Designing a nanobody against a nematode phosphatase

The starting design is a 119-residue nanobody that lies against two helices, a strand and neighbouring loops of its target, phosphatidylglycerophosphatase and protein-tyrosine phosphatase 1 from Rhabditida (possibly one domain of it).

Target: MFSLIAFYPSLGYNILRNYLQSSKWPWYSRVDDIVIQGALPFRSMLDELINTENVGGVVCCTEEFETKAVWSALTRDDWAQHQVAFHEIPMKDFVGSSSRPEIEKAIDFIRIVGKQGKSVYVHCKAGRTRSTTLVVCYLMEKNNWMPNVAFEYLRTKRPHTLLRSTHWRTVNEYRRFLDHERSSKQP

Starting design: QVQLQESGGGLVQSGGSLRLSCAASRNLSDFISMGWYRQAPGNQRELVASITSDGTTNYVDSVKGRFTISRDIAENTVYLQMNSLNPEDTAVYYCKGLYSSRRTILAYWGKGTQVTVSS

Backbone model:
């Protein structure tokens, strides 16, 4: 007798259990006093993010088609309707030499919102790779950390954090940029 | 340099009305959202009313039916009409604007105007 009949229901149960256990893979994690990193935010999360997490700004690394594919996802206009600042960074610019100016602009946005006493929610679709590049660069600049130190710090806050080789290249280029700026400002 | 300037605050008796104005130094069409906040002593600044560029308004429950947010794009001014005022409305009222520039929307604040409602 073959137990194939039990295989498919048990597979469906395991998939459902992984979904129900998404708390072990939190949708978002607080990184520091300003930055929260997470996945694509939904309208159901709005009150929590604004009132509990003190979010006053959002950095969106999601491509437009990803946001429009999920009707319950918070849009630029939804955030503005709730008086939340918004900055969009194109994901295609995270690869190649043109990424530094866009990363620098996003970090400036984070700093401005932080000075207003509010937190910044930084996200992409899954909250893993695309937004990680930006948060690592932010941590390097804020704390004057080496790339590996900033990444390992982020992993203590968000253990599922991932950087691929192309994103490590971007992070390392940003560290070199920061090092050049420091040496050029030294008297 | 986006600047917001409030006016129209003052002392008013309970049950009275007051209209606040917020003049913007930039075209109101570049503000994706405008809003009024208030802060009573010892409290955090709270949203009172907001209006988005498409005309959608939002109000906190405690002022619904009494306060009306509106705008005059030609005058670059946002208004808060406050009717049926009570002493709990006493606060400093701040104008806030979300100014849109390319891929960035940032908040700018006015300096505030005092509203005092006497019993």
């Amino acid at each position: 007798m073959f137990s194939l009949i039990a295989f498919y229901p048990s597979l469906g149960y395991n998939i459902l259990r992984n979904y129900l256990q998404s708390s072990k893979w939190p949708w978002y994690s607080r990184v520091d006093d300003i930055v929260i990193q997470g996945a694509l935010p939904f309208r159901s999360m709005l009150d929590e993010l604004i009132n509990t997490e003190n979010v006053g700004g959002v950095v969106c690394c999601t491509e437009e088609f990803e946001t429009k594919a999920v009707w319950s996802a918070l849009t630029r206009d939804d955030w503005a309707q709730h008086q939340v600042a918004f900055h969009e960074i194109p994901m295609k610019d995270f690869v190649g030499s043109s990424s530094r100016p866009e990363i620098e602009k996003a970090i400036d946005f984070i700093r401005i919102v932080g000075k207003q006493g509010k937190s910044v929610y930084v996200h992409c679709k899954a909250g893993r790779t695309r937004s990680t590049t930006l948060v690592v660069c932010y941590l390097m600049e804020k704390n004057n950390w080496m790339p590996n130190v900033a990444f390992e710090y982020l992993r203590t806050k968000r253990p599922h954090t991932l950087l691929r080789s192309t994103h490590w290249r971007t992070v390392n280029e940003y560290r070199r940029f920061l090092d050049h700026e420091r040496s050029s400002k030294q008297p | 340099q986006v600047q917001l300037q409030e006016s129209g605050g003052g002392l008013v008796q309970s049950g009275g009305s007051l209209r606040l104005s917020c003049a913007a130094s930039r075209n109101l069409s570049d503000f994706i959202s405008m809003g009024w906040y208030r802060q009573a002593p010892g409290n955090q600044r709270e949203l009172v009313a907001s209006i988005t560029s498409d005309g959608t308004t939002n109000y906190v429950d405690s002022v619904k039916g009494r306060f009306t947010i509106s705008r005059d794009i030609a005058e670059n001014t946002v208004y808060l009409q406050m009717n049926s005022l009570n002493p709990e409305d006493t606060a400093v009222y701040y104008c806030k604007g979300l100014y849109s520039s390319r891929r960035t929307i940032l908040a700018y604040w006015g300096k505030g105007t005092q509203v005092t409602v006497s019993s």

Numbering is sequential along each chain, not an antibody scheme. The binder's CDR3 pairs backbone to backbone with the target's strand at Phe86 and Glu88, while CDR1 and CDR2 sit by target Ala80, Gln81 and Gln83. All structures and outcomes here are computed, not measured. Every swap is made in the binder, on the running best.

1. Problem: Ile105 in CDR3 rests against target Arg76 and Phe86, pairing with the latter's backbone. What does Ile105 to Gln do? Solution: Predicted affinity is about the same, so Ile stays. Gln keeps those contacts, perhaps because its methylene groups can stand in for Ile.

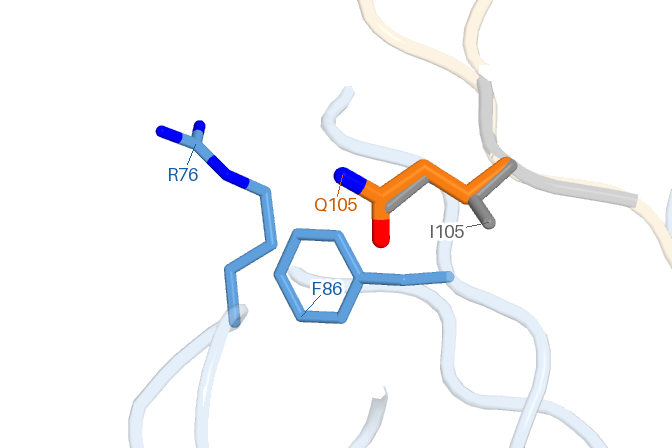
Ile105 to Gln beside target Arg76 and Phe86, with the old side chain gray, the new one orange and target residues blue. Dashes in these pictures mark polar contacts in a single prediction; a bond that most other predictions lack is treated as absent in the text.

2. Problem: Thr104 in CDR3 hydrogen-bonds to target His87 and touches Phe109. How does Thr104 to Arg fare? Solution: Predicted affinity is far lower, and no reliable binding position emerges. A long, charged side chain probably fits this spot poorly.

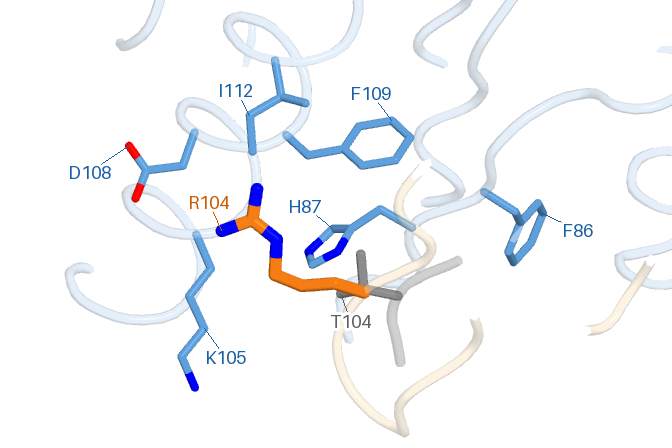
Thr104 to Arg, superimposed on the earlier complex, near target His87 and Phe109.

3. Problem: In CDR3, Ser100 hydrogen-bonds to target Arg76, while Ser101 has no lasting contact. What follows from Ser100 to Asp with Ser101 to Gly? Solution: Predicted affinity is higher, making this the running best. Asp100 forms a salt bridge with Arg76, and Gly101 remains free of the target. Charge pairing is a plausible cause, but neither swap is tested alone.

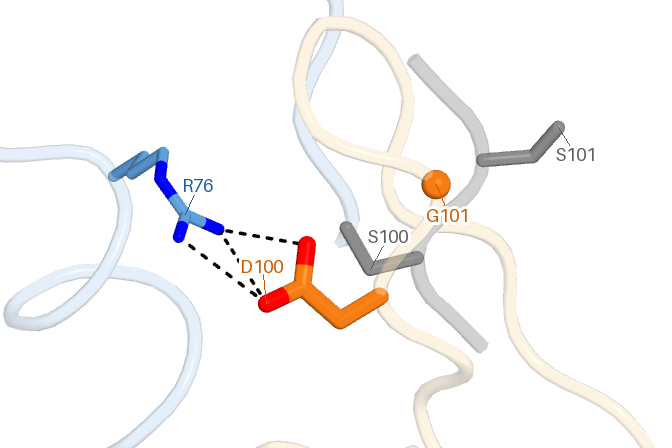
Ser100 to Asp and Ser101 to Gly, with target Arg76.

4. Problem: Ile105 still lies against target Arg76 and Phe86. What does Ile105 to Gln do in this background? Solution: This time predicted affinity is far lower. Gln again keeps the contacts, and small changes elsewhere offer no clear explanation. A swap's effect can depend on the surrounding sequence.

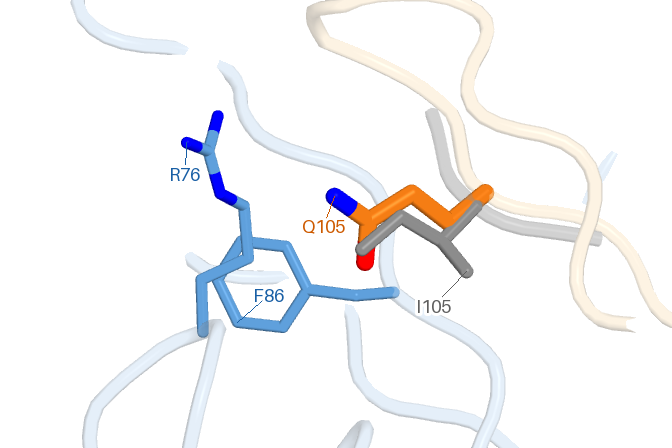
Ile105 to Gln, with target Arg76 and Phe86.

5. Problem: Ile32 in CDR1 leans on target Asp77 and Ala80. What about Ile32 to Ala? Solution: The design has higher predicted affinity and becomes the running best. Ala only grazes Ala80, but binder Tyr37, in the framework, now hydrogen-bonds to target Gln83, as does the backbone of binder Arg102 to target Arg76. Less bulk may let the nanobody settle better.

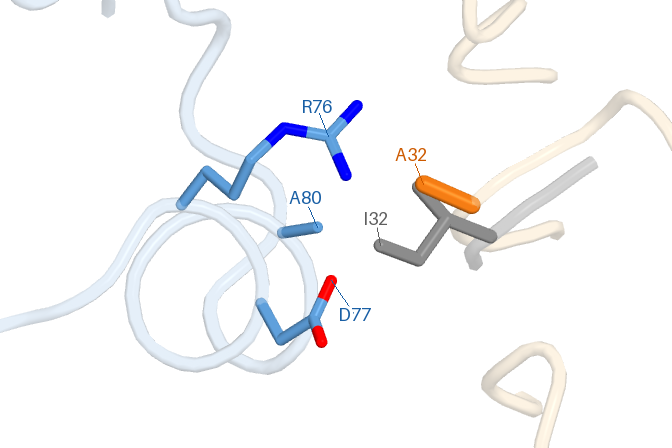
Ile32 to Ala, with target Arg76, Asp77 and Ala80.

6. Problem: Met34 in CDR1 just brushes target Gln83. Does Met34 to His matter? Solution: Yes, predicted affinity is higher, and His34 is carried forward. It hydrogen-bonds to Gln83 through its backbone, so the side chain may help indirectly, by positioning the loop.

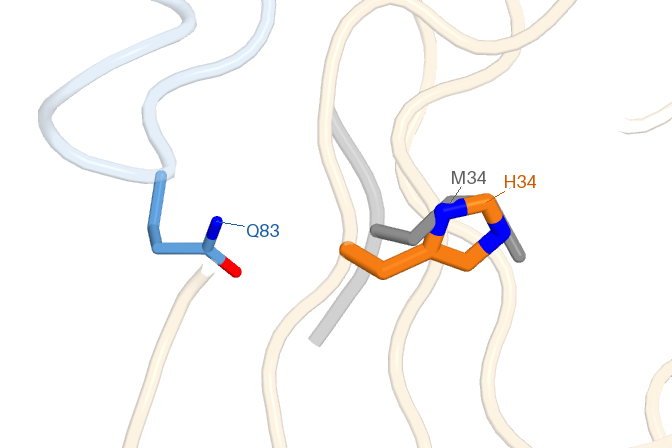
Met34 to His, with target Gln83.

7. Problem: Leu106 in CDR3 nestles against target Phe109 and Ile112. What comes of Leu106 to Ile? Solution: Predicted affinity hardly moves, and Leu is retained. Ile touches the same residues, suggesting that this hydrophobic patch accepts either shape.

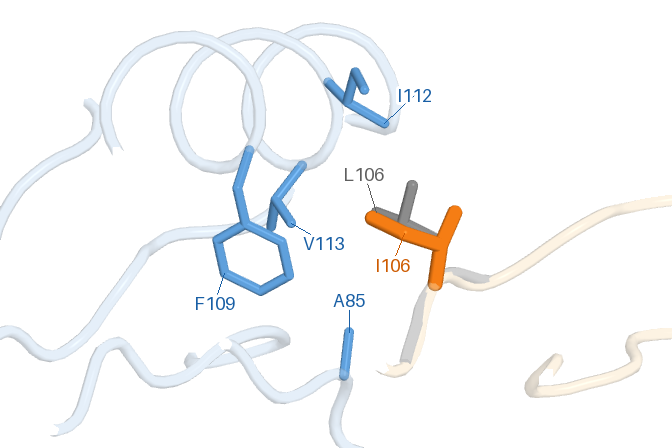
Leu106 to Ile, with target Phe109 and Ile112.

8. Problem: Gly35 in CDR1 makes glancing contact with target Gln83. What is the effect of Gly35 to Leu? Solution: Far lower predicted affinity results. Leu presses against Gln83, but binder Ser33, Tyr37 and Thr52 lose their links to target Ala80, Gln83 and Gln81, respectively. The added bulk probably wedges the surfaces apart.

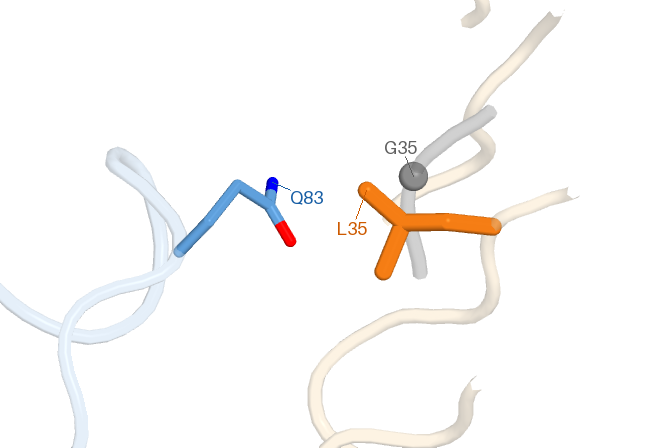
Gly35 to Leu, with target Gln83.

9. Problem: Ile105's side chain covers target Arg76 and Phe86. How does Ile105 to Thr compare? Solution: Predicted affinity is lower. Thr keeps the backbone pairing and adds a hydrogen bond to Phe86's backbone, but no longer packs against either residue. The polar contact apparently cannot replace that packing.

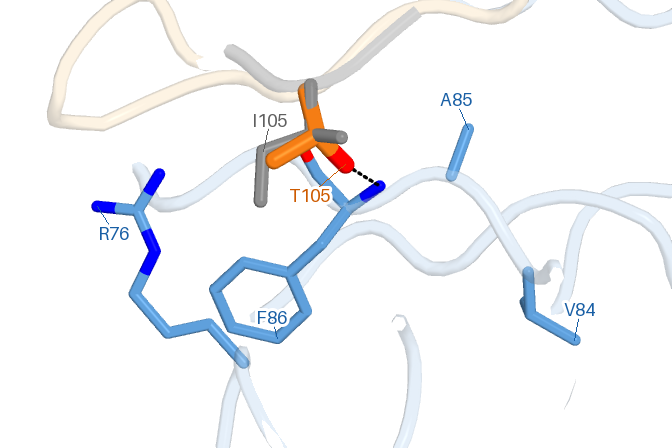
Ile105 to Thr, with target Arg76 and Phe86.

10. Problem: Ser33 in CDR1 hydrogen-bonds to target Gln83 and the backbone of Ala80. What happens with Ser33 to Asp? Solution: The design's predicted affinity is far lower. Asp finds no stable partner, the nanobody shifts, and neighbouring contacts with target Gln81 and Gln83 disappear. Unlike Ser, charged Asp cannot donate a hydrogen bond to a backbone carbonyl, which may be the trouble.

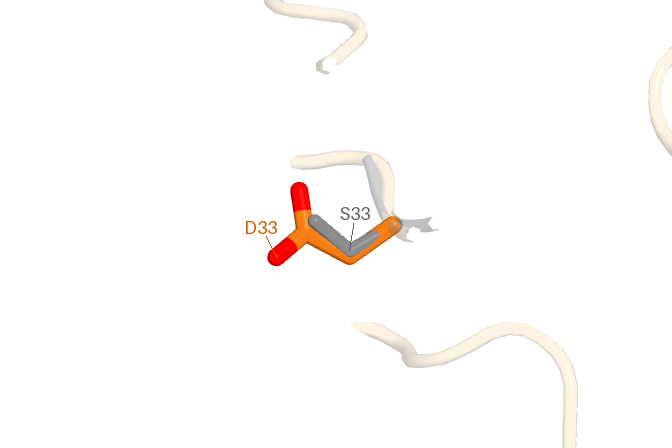
Ser33 to Asp, with the two binders superimposed and no target residue near enough to draw.

11. Problem: Gly35 sits at the edge of target Gln83. What does Gly35 to His give? Solution: It gives far lower predicted affinity. His makes no lasting contact, and binder Ser33 and Tyr37 lose their hydrogen bonds to the target. As with Leu, crowding seems likely.

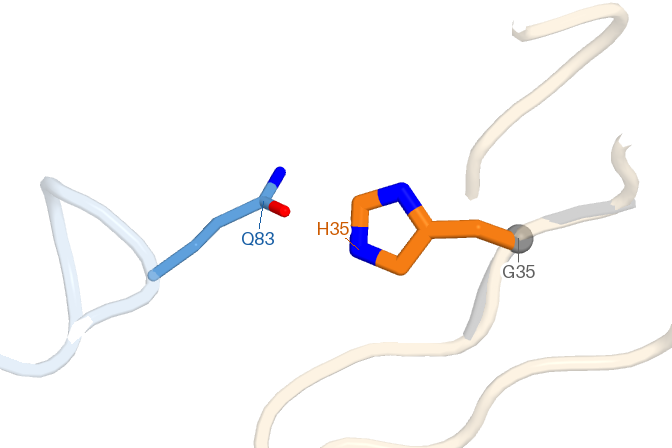
Gly35 to His, with the two binders superimposed, near target Gln83.

12. Problem: Leu98 in CDR3 lies against target Ala80 and Gln83. How does Leu98 to Ile turn out? Solution: Predicted affinity is far lower. Ile has no consistent contact, the nanobody moves, and binder Ser33 and Tyr37 lose their hydrogen bonds to the target. Branching nearer the backbone probably spoils a close fit.

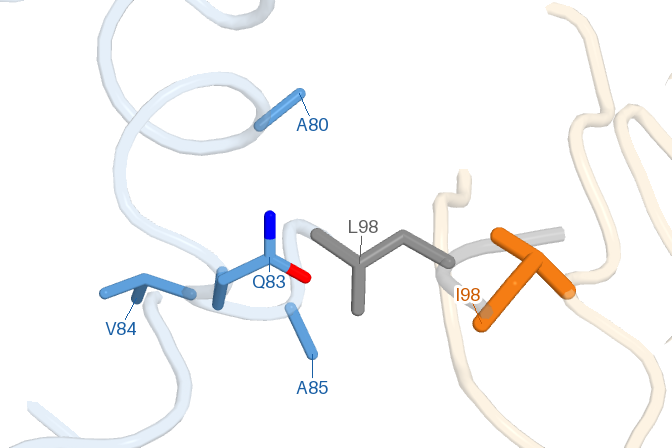
Leu98 to Ile, with target Ala80 and Gln83.

13. Problem: Thr52 in CDR2 touches target Gln81, and Leu106 meets target Phe109 and Ile112. What about Thr52 to Tyr with Leu106 to Lys? Solution: Together they leave predicted affinity far lower, with no dependable placement on the target. The large ring, the charge on a hydrophobic patch, or both could be responsible.

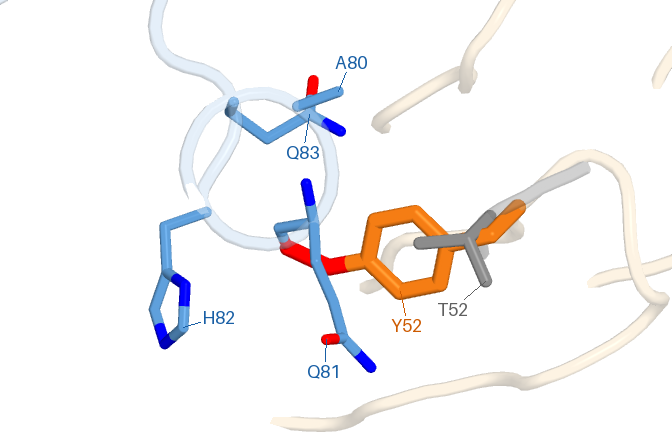
Thr52 to Tyr, with target Ala80, Gln81 and Gln83.

14. Problem: Leu98 contacts target Ala80 and Gln83, and Leu106 contacts target Phe109 and Ile112. What follows from Leu98 to Ser with Leu106 to Lys? Solution: Predicted affinity is again far lower, and the binding position is uncertain. Both swaps put polar groups where hydrophobic packing was. Lys106 is a suspect shared with the previous design, but is never tested alone.

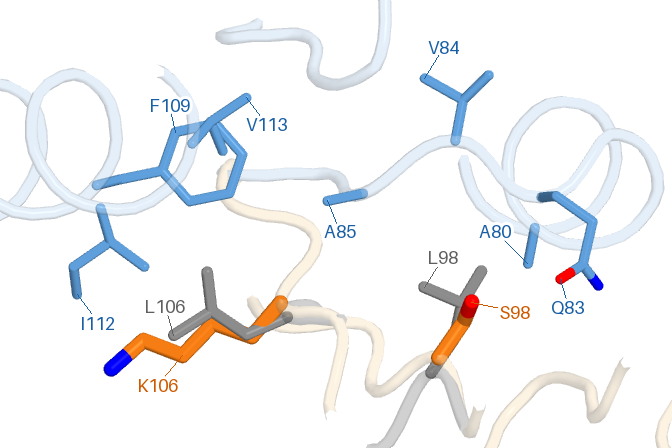
Leu98 to Ser and Leu106 to Lys, superimposed on the earlier complex, near target Ala80, Gln83, Phe109 and Ile112.

15. Problem: Gly35 only skims target Gln83. What does Gly35 to Asn change? Solution: Predicted affinity ends up far lower. Asn hydrogen-bonds to Gln83, yet the same contacts vanish as with Leu. Since hydrophobic, aromatic and polar replacements all fare poorly, lack of room is the likely cause.

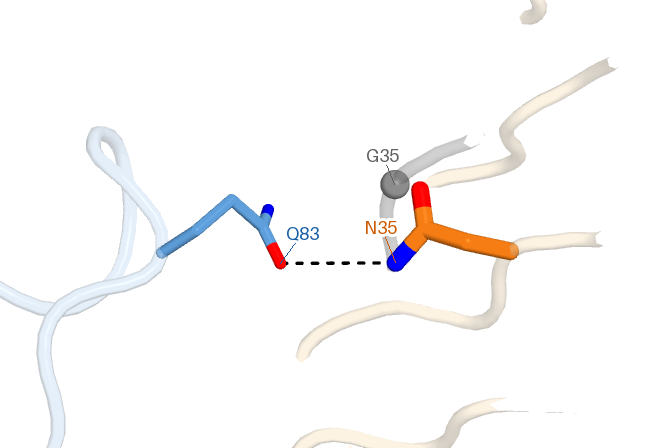
Gly35 to Asn, with target Gln83.

16. Problem: Ala107 in CDR3 hydrogen-bonds through its backbone to target Gln116. How does Ala107 to Tyr do? Solution: Its predicted affinity is far lower. Tyr keeps that bond, lies across target Gln83, Val84 and Ala85, and hydrogen-bonds to Ala80's backbone. However, binder Ser33 and Tyr37 lose their hydrogen bonds to the target, so the ring seems to displace more valuable contacts.

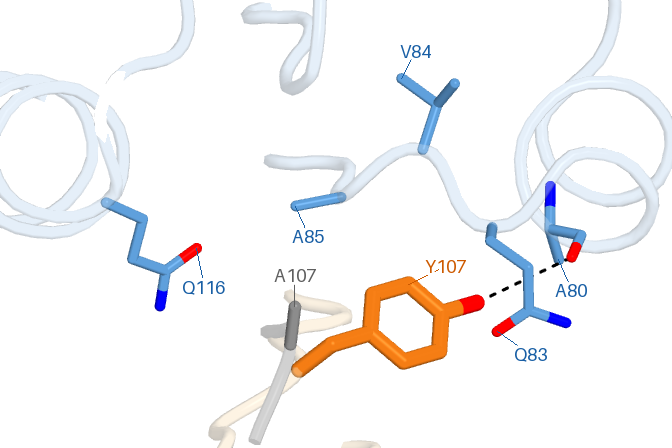
Ala107 to Tyr, with target Ala80, Gln83, Val84, Ala85 and Gln116.

17. Problem: Thr104 bonds to target His87 and rests on Phe109. What is the result of Thr104 to Phe? Solution: Predicted affinity is far lower. Phe leans on His87 but gives up the hydrogen bond and the Phe109 contact. Taken with the Arg result, this suggests the site prefers a small polar residue.

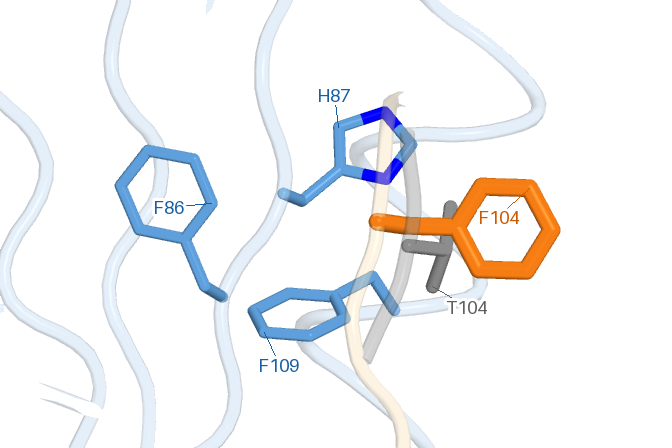
Thr104 to Phe, with target Phe86, His87 and Phe109.

The best design overall is design 6, carrying Ile32 to Ala, Met34 to His, Ser100 to Asp and Ser101 to Gly. Its predicted affinity is far higher than the starting design's, and its interface is modelled with confidence.

Final design: QVQLQESGGGLVQSGGSLRLSCAASRNLSDFASHGWYRQAPGNQRELVASITSDGTTNYVDSVKGRFTISRDIAENTVYLQMNSLNPEDTAVYYCKGLYDGRRTILAYWGKGTQVTVSS

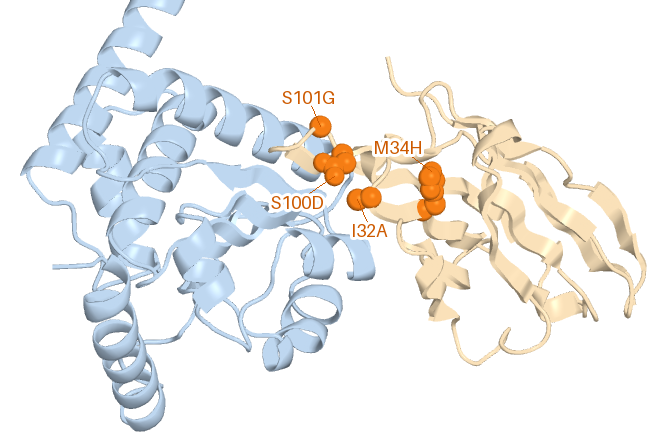
The final complex, with the target pale blue, the binder pale orange and side chains that differ from the start as orange spheres.

The predictions favor a binder that preserves the hydrogen bonds around target Ala80 and Gln83, made by binder Ser33, His34, Tyr37 and Lys96. That region appears to need a small residue at binder position 32, Gly at 35, Leu's particular shape at 98 and no large ring at 107. Along the target's strand, they favor backbone pairing through binder Arg103 and Ile105, with Thr104 bonding to target His87 and Ile's hydrophobic side chain against target Arg76 and Phe86. Binder position 106 suits Leu or Ile against target Phe109 and Ile112, and Asp100, introduced with Gly101, complements target Arg76. Avoid charge at binder position 33, bulk at 35 or 104, and new contacts made at the expense of the network around target Gln83.